Scientist: The target is a cadherin domain of human Cadherin-23: SPATLTVHLLENCPPGFSVLQVTATDEDSGLNGELVYRIEAGAQDRFLIHLVTGVIRVGNATIDREEQESYRLTVVATDRGTVPLSGTAIVTILIDDINDSRPEF

The starting antibody Fv is: VH: QVQLVQSGAEVKKPGSSVKVSCKASGYTLTRQDISWVRQAPGQGLEYLGIIFHRIGEINYNEKFKGRVTITADKSTSTAYMELSSLRSEDTAVYYCARLFPPVIGPNGEISVWGQGTMVTVSS VL: DVVMTQSPLSLPVTLGQPASISCRSSQSLRRRIGVTFLYWFQQRPGQSPRRLIYKVSNDDSGVPDRFSGSGSGTDFTLKISRVEAEDVGVYYCMQRFNNLPTFGQGTKLEIK

Computed backbone of the complex, before any changes:
Amino acid sequence: SPATLTVHLLENCPPGFSVLQVTATDEDSGLNGELVYRIEAGAQDRFLIHLVTGVIRVGNATIDREEQESYRLTVVATDRGTVPLSGTAIVTILIDDINDSRPEF
Amino acid sequence: QVQLVQSGAEVKKPGSSVKVSCKASGYTLTRQDISWVRQAPGQGLEYLGIIFHRIGEINYNEKFKGRVTITADKSTSTAYMELSSLRSEDTAVYYCARLFPPVIGPNGEISVWGQGTMVTVSS
Amino acid sequence: DVVMTQSPLSLPVTLGQPASISCRSSQSLRRRIGVTFLYWFQQRPGQSPRRLIYKVSNDDSGVPDRFSGSGSGTDFTLKISRVEAEDVGVYYCMQRFNNLPTFGQGTKLEIK
Repeated sequence: SPATLTVHLLENCPPGFSVLQVTATDEDSGLNGELVYRIEAGAQDRFLIHLVTGVIRVGNATIDREEQESYRLTVVATDRGTVPLSGTAIVTILIDDINDSRPEF
Repeated sequence: QVQLVQSGAEVKKPGSSVKVSCKASGYTLTRQDISWVRQAPGQGLEYLGIIFHRIGEINYNEKFKGRVTITADKSTSTAYMELSSLRSEDTAVYYCARLFPPVIGPNGEISVWGQGTMVTVSS
Repeated sequence: DVVMTQSPLSLPVTLGQPASISCRSSQSLRRRIGVTFLYWFQQRPGQSPRRLIYKVSNDDSGVPDRFSGSGSGTDFTLKISRVEAEDVGVYYCMQRFNNLPTFGQGTKLEIK
């Protein structure tokens, strides 16, 4: 089954902010860093992934918790060797309200 | 201040159950991920499980399969961990903790640990 | 299951000298994508643990800058540039792979 991870991100996070990095390994083939990353589904223009580094960043579209409280990203890494292989991970990003993440009065 | 306050020490017989409470103040518990961790005397930390309230997901350490139940009561801002079929090896301090606060810019979040609950299992 | 292995398990250090603790995760020889974060915790005698480092190298609020974390893949290091008496305690690494974290065995730091 695919790897899964759940992380929290505050609403109103600015475009370009680095959320996390996905790392793929391929020890069976002996490849030396020829993996290509993409978000196959779930980003809805709010998240981008760097093709080479696997870093996921906030995109240009506004993140508004009142519109959507969570994002479920399907991330794929594809091996560019002589026998192309791929792997999948599921990243759930929960959007937190600024007030919920601070002490209440 | 954000605080996690746990129930008091317990002495239990083998084969029984224990339910440790963890009361949150300073934030809304039912929107928080709460982890449960234990530490046997003189030993290291061992993860029991975590509840992700907002997506209804609970992840348990397979070592404790079927013996650990993690729950929460929204009305009292209290999380619970129940460990059944107790053995002497379950003697430990049990902690609740908020280990994974939101990813944000320069305003980092502080993790919070409860004070621990000593559970002693002896015949 | 992922196993986190710390080295050394016991670390006597002279005050003012540097200290270094290694943490290595076991990995399957299978093809996989992972999303992992590496954390470091400190537990002073008689206290609950506290988080020192999140996401490999980021110091938590209130952590002295003499603590630093580094590493990637399966090999990670916690460094203390100059050990002080208050640094006595047990240090744990923890890797969050998927949603189930795994702790290392701990490294006991003592002043000799």

How does it sit on the domain?

Colleague: The structures here are all predictions, and every binding outcome is inferred from them rather than measured. Numbering is sequential along each chain; antibody residues carry HC or LC for heavy or light chain, and unprefixed residues are the target's. LC CDR1 makes backbone hydrogen bonds with T23 and T25 and sets LC I33 against a largely nonpolar patch. LC CDR3 runs along A3 to T6, HC CDR3 meets H8 and L10, and HC R31 and HC R54 reach the acidic D100 and D96.

Scientist: What happens with HC F52L plus HC R54M?

Colleague: In CDR2, HC F52 rests on T6, while HC R54 forms a salt bridge with D96, touches L94 and hydrogen-bonds to the E69 and I95 backbones. The modelled interaction gets far weaker, and no reliable pose emerges. Methionine cannot replace those polar bonds, though either swap could be responsible.

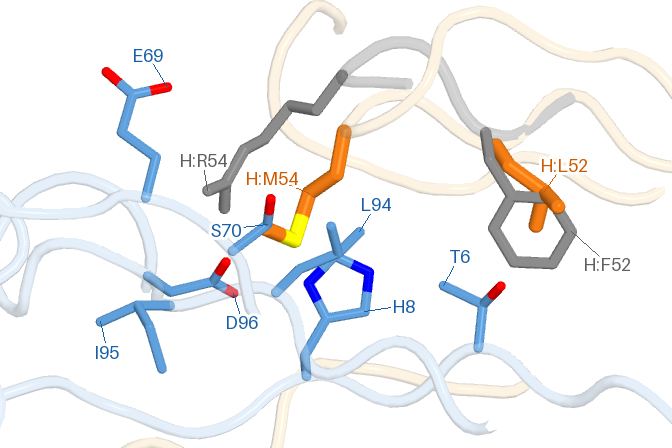
HC F52L and HC R54M are overlaid on the parent's pose near T6, E69 and D96, with old side chains gray, new ones orange and target residues blue. Only one of the repeated predictions is pictured each time, with dashes for its possible hydrogen bonds; only those that persist from model to model count as bonds in the text.

Scientist: And HC R54Y alone, at that same contact with D96?

Colleague: Again the modelled interaction is far weaker, with no dependable placement. This swap is enough by itself, which suggests the site prefers a flexible, positive side chain to a neutral ring.

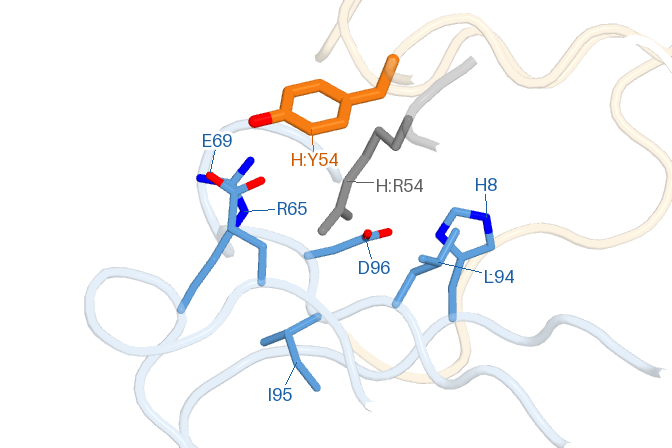
HC R54Y is laid onto the parent's pose beside R65, E69, L94 and D96.

Scientist: What about HC D33Q with LC I33N?

Colleague: HC D33, in CDR1, hydrogen-bonds to H8, and LC I33 covers V22, A24, V76, A77 and G87 through A89. The predicted interaction weakens sharply, leaving the pose uncertain. A polar amide probably suits that patch poorly, but disturbing the H8 bond could also matter.

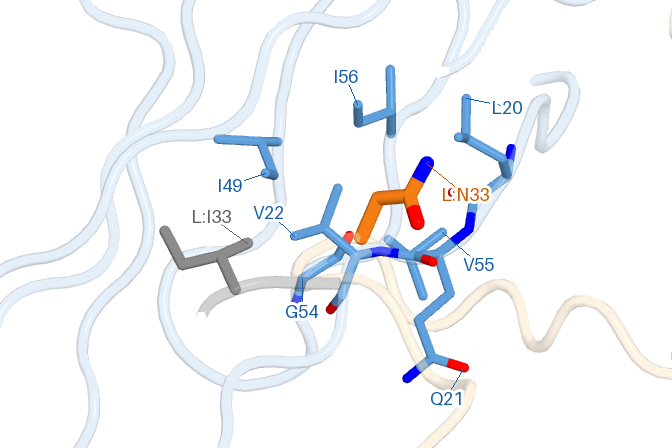
LC I33N is superimposed on the parent's pose, with L20, Q21 and V22 among the residues drawn.

Scientist: Suppose that patch gets LC I33M, together with LC N99D.

Colleague: LC N99, in CDR3, hydrogen-bonds to T4 and T6. Modelled strength stays about the same, so the starting design remains the parent. The aspartate keeps those bonds, and methionine covers the same patch plus Y37 and V75. Another sizeable hydrophobic side chain appears acceptable there.

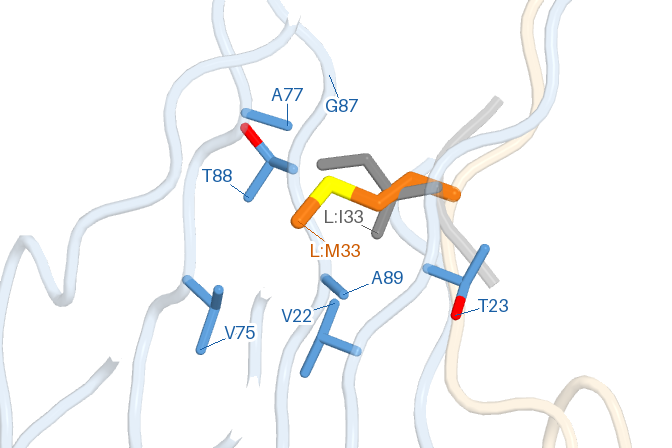
LC I33M is shown among V22, V75, A77 and A89.

Scientist: LC L29 lies against E27. What does LC L29K do?

Colleague: It makes the modelled interaction stronger, and this candidate becomes the parent. The lysine only grazes D26, E27 and D28, but a positive charge in CDR1 plausibly complements that acidic loop. Elsewhere, T6 gains a hydrogen bond from HC E57 and loses one from LC N99.

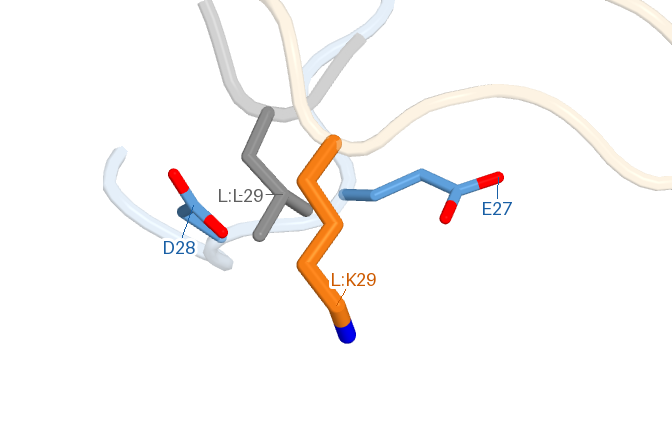
LC L29K appears beside E27 and D28.

Scientist: On that parent, how do HC R54K and HC P106Q fare?

Colleague: The arginine pairs with D96 while lying near the positive R65; the CDR3 proline just brushes L10. The predicted interaction gets stronger, and both swaps carry forward. Lysine keeps the L94 contact and I95 backbone bond but drops the D96 bridge, and glutamine still only brushes L10. HC V103 trades its H8 backbone bond for packing along H8 to L10. Retained charge may explain why lysine is tolerated where tyrosine is not, but neither swap can claim the gain alone.

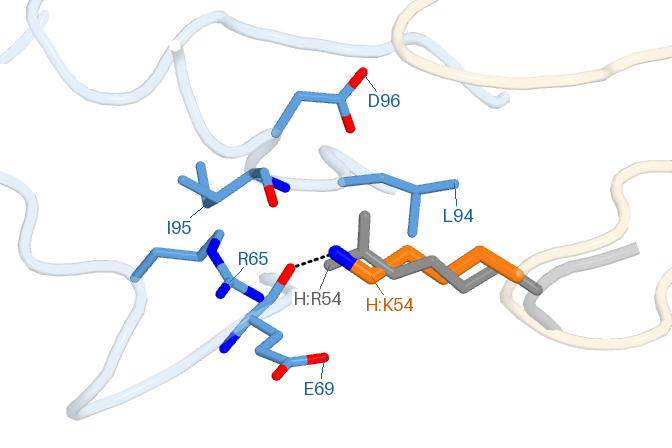
HC R54K is drawn with R65, E69, L94, I95 and D96.

Scientist: What follows from HC R31S with LC G34A?

Colleague: HC R31, in CDR1, now has salt bridges to D96 and D100, and LC G34 bonds to T23 backbone to backbone. This candidate's modelled interaction is weaker. Serine touches D100 but makes neither bridge, while alanine keeps the T23 bond. Lost charge pairing is a plausible cause, as is the added methyl group.

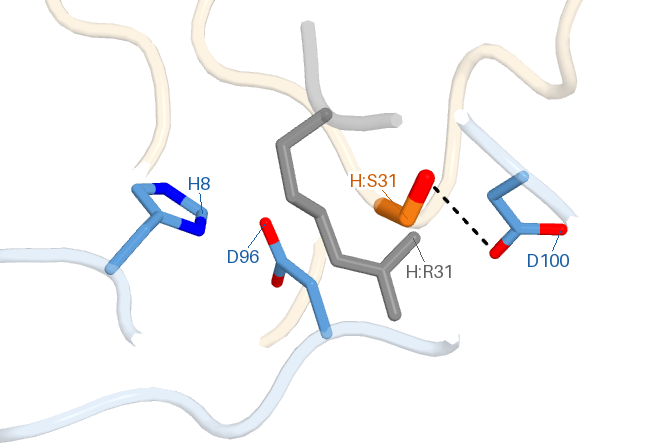
HC R31S is shown near H8, D96 and D100.

Scientist: And HC H53P with HC P102N?

Colleague: HC H53, in CDR2, has no persistent target contact, and HC P102, in CDR3, hardly reaches H8. The modelled interaction strengthens, making this the parent. Neither new residue adds a contact, yet LC S28 gains a backbone bond with E27, and LC R31 engages A24 and the L85 backbone. Altered loop shape might adjust the fit, but the local contacts don't explain it.

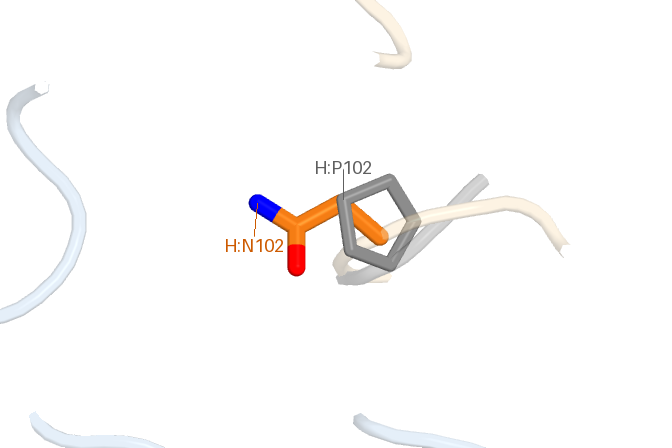
HC P102N is shown with no target residue near enough to draw.

Scientist: LC I33 covers the nonpolar patch, and LC G34 bonds to T23. What about LC I33V plus LC G34A?

Colleague: The predicted interaction becomes much weaker. Valine reaches only G87 through A89, giving up V22, A24 and V75 through A77, while the T23 bond survives. The shorter side chain probably underfills the patch, although alanine may contribute too.

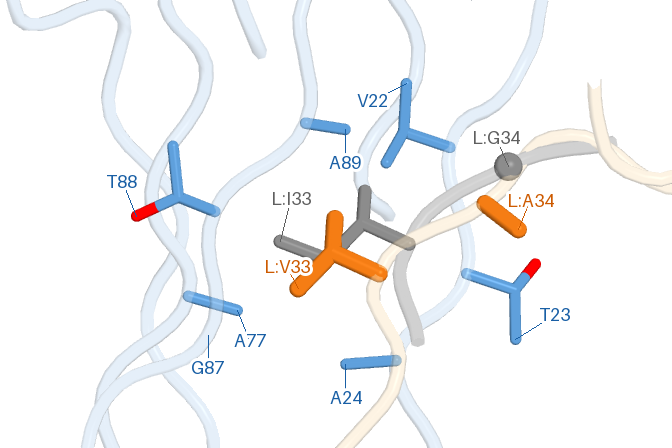
LC I33V and LC G34A appear with V22, T23, A24, A77 and G87 through A89.

Scientist: How about HC Q32H with HC G108P?

Colleague: These CDR1 and CDR3 positions make no lasting contact with the target. Predicted strength is essentially unchanged, and the parent stays. The replacements make none either, which may be why they matter little, even though HC Y27 loses its touch on P103.

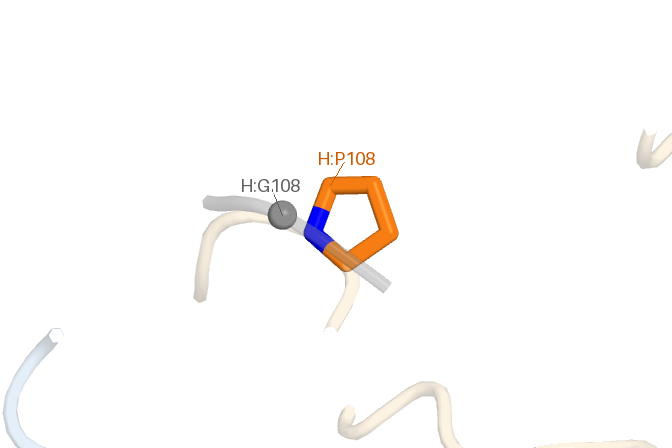
HC G108P is pictured without any target residue in drawing range.

Scientist: What does HC N107K do alongside LC G34A?

Colleague: HC N107, in CDR3, has no regular target partner, whereas the glycine has its T23 bond. The modelled interaction weakens greatly. Lysine finds no partner and the T23 bond persists, but LC S28 loses its E27 bond and LC R31 leaves A24 and G87. That hints at alanine unsettling LC CDR1, without isolating it.

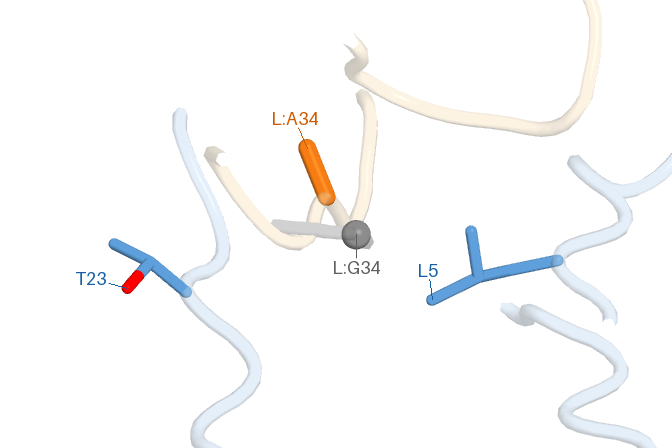
LC G34A is drawn beside L5 and T23.

Scientist: And HC N107K paired with HC V103R?

Colleague: HC V103 lies against H8, L9, L10 and D96, while HC N107 has no steady contact. The result is a weaker modelled interaction. Arginine gains a D96 salt bridge and reaches S101 but loses L9; lysine again stays unengaged. Compact nonpolar packing may be worth more than the new bridge, though the lysine's share is unknown.

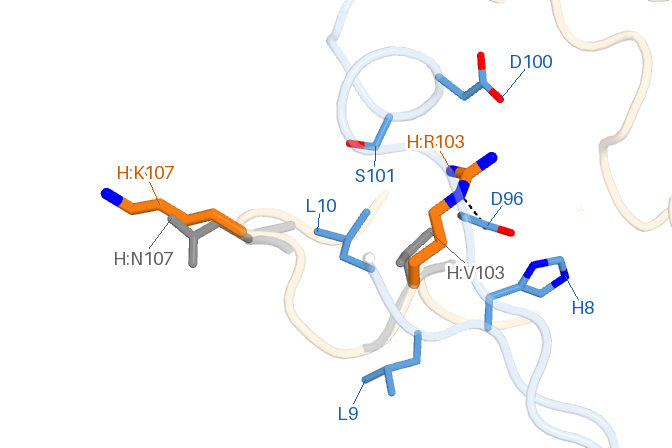
HC V103R and HC N107K are shown with H8, L9, L10, D96 and S101.

Scientist: What if HC R31S and LC G34A go into the present parent?

Colleague: Here HC R31 touches D100 and S101 and bonds to the D100 backbone, and LC G34 still pairs with T23. This time the predicted interaction is far weaker. Serine only skims H8, D96 and D100, and alanine retains the T23 bond. Serine seems too short to replace arginine, but the two effects remain entangled.

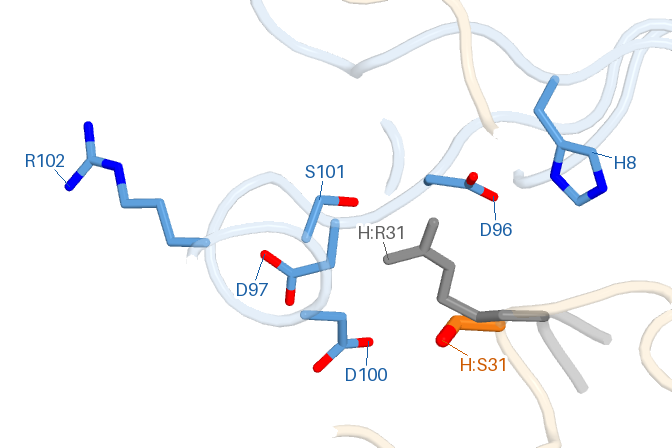
HC R31S appears with H8, D96, D100 and S101.

Scientist: What about LC G34W alone, at that T23 contact?

Colleague: The modelled interaction gets much weaker. The T23 bond remains, but LC S28 again loses its E27 bond and LC R31 loses A24. This isolates the position: glycine's small size or backbone freedom probably lets the surrounding loop settle against the target.

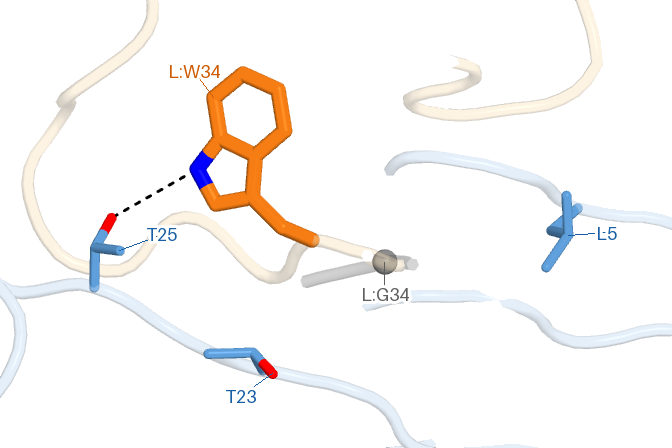
LC G34W is shown next to L5, T23 and T25.

Scientist: And LC G34N with LC N98I?

Colleague: Besides the glycine's T23 bond, this involves LC N98 in CDR3, which touches A3. The candidate comes out weaker in the prediction. Isoleucine adds T4 and asparagine keeps the T23 bond, yet the same E27 and A24 contacts disappear. That fits a preference for glycine, though the isoleucine's effect can't be separated.

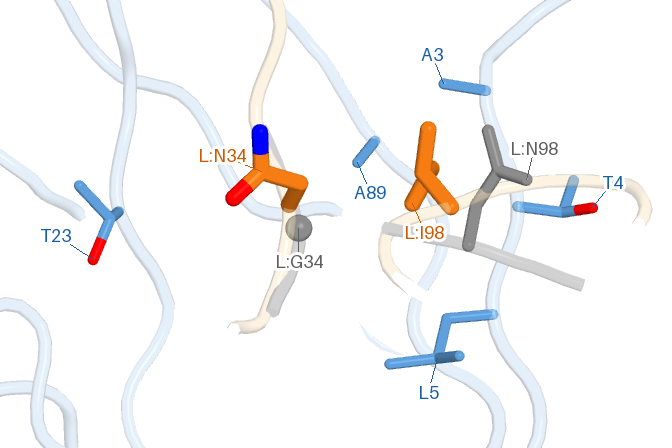
LC G34N and LC N98I are drawn with A3, T4, L5 and T23.

Scientist: How does LC G34A fare with LC R96Q?

Colleague: LC R96, in CDR3, hydrogen-bonds to the T6 backbone, as the glycine does to that of T23. The modelled interaction is far weaker. Glutamine touches L5 but loses the T6 bond; alanine keeps its bond while its loop again sheds the E27 bond and an A24 contact. Both changes could be costly.

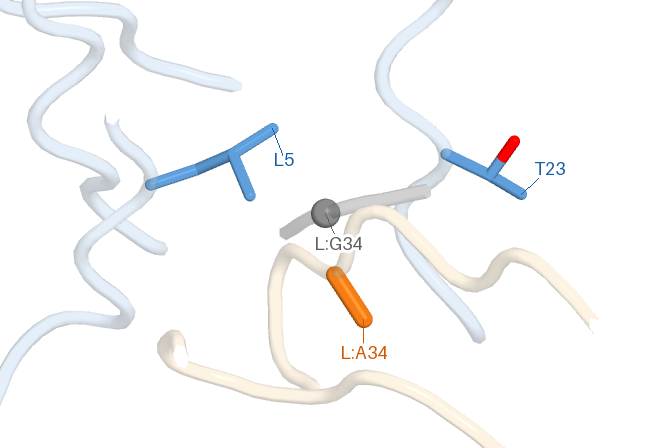
LC G34A is pictured with L5 and T23.

Scientist: Which design comes out best overall?

Colleague: The one carrying LC L29K, HC H53P, HC R54K, HC P102N and HC P106Q. Its modelled interaction is far stronger than the starting design's, and its interface is confidently predicted.

Its sequence is: VH: QVQLVQSGAEVKKPGSSVKVSCKASGYTLTRQDISWVRQAPGQGLEYLGIIFPKIGEINYNEKFKGRVTITADKSTSTAYMELSSLRSEDTAVYYCARLFPNVIGQNGEISVWGQGTMVTVSS VL: DVVMTQSPLSLPVTLGQPASISCRSSQSKRRRIGVTFLYWFQQRPGQSPRRLIYKVSNDDSGVPDRFSGSGSGTDFTLKISRVEAEDVGVYYCMQRFNNLPTFGQGTKLEIK

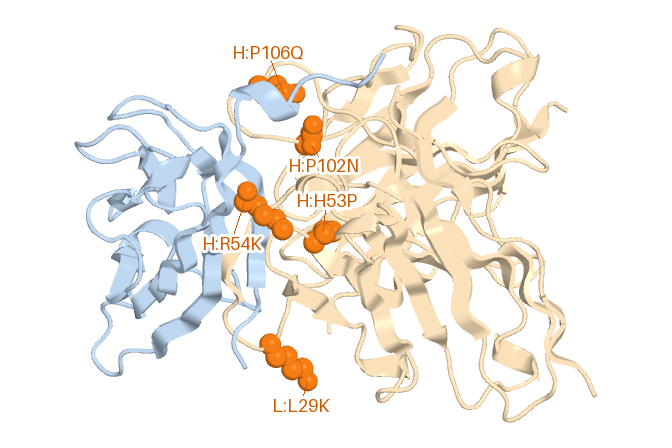
The whole complex shows the target in pale blue and the antibody in pale orange, with side chains changed from the start as orange spheres.

Scientist: So what does this target want from a binder?

Colleague: The predictions favor backbone pairing along its strands and adjoining loop: LC CDR1 with T23, T25 and E27, LC N99 with T4, and HC I104 with H8 and L10. They favor a substantial hydrophobic side chain at LC 33, isoleucine or perhaps methionine, followed by glycine at LC 34.

They also favor positive side chains near acidic patches: LC K29 by the E27 loop, LC R31 bridging D26 and D79, and HC K54, which ends up bridging E69. On less direct evidence, they support keeping HC R31 by D100, HC D33 on H8, LC R96 on T6 and a compact nonpolar residue at HC 103.

They argue against replacing LC G34, removing the charge at HC 54 and, probably, making LC 33 smaller or polar. An extra salt bridge alone doesn't guarantee a stronger predicted interaction.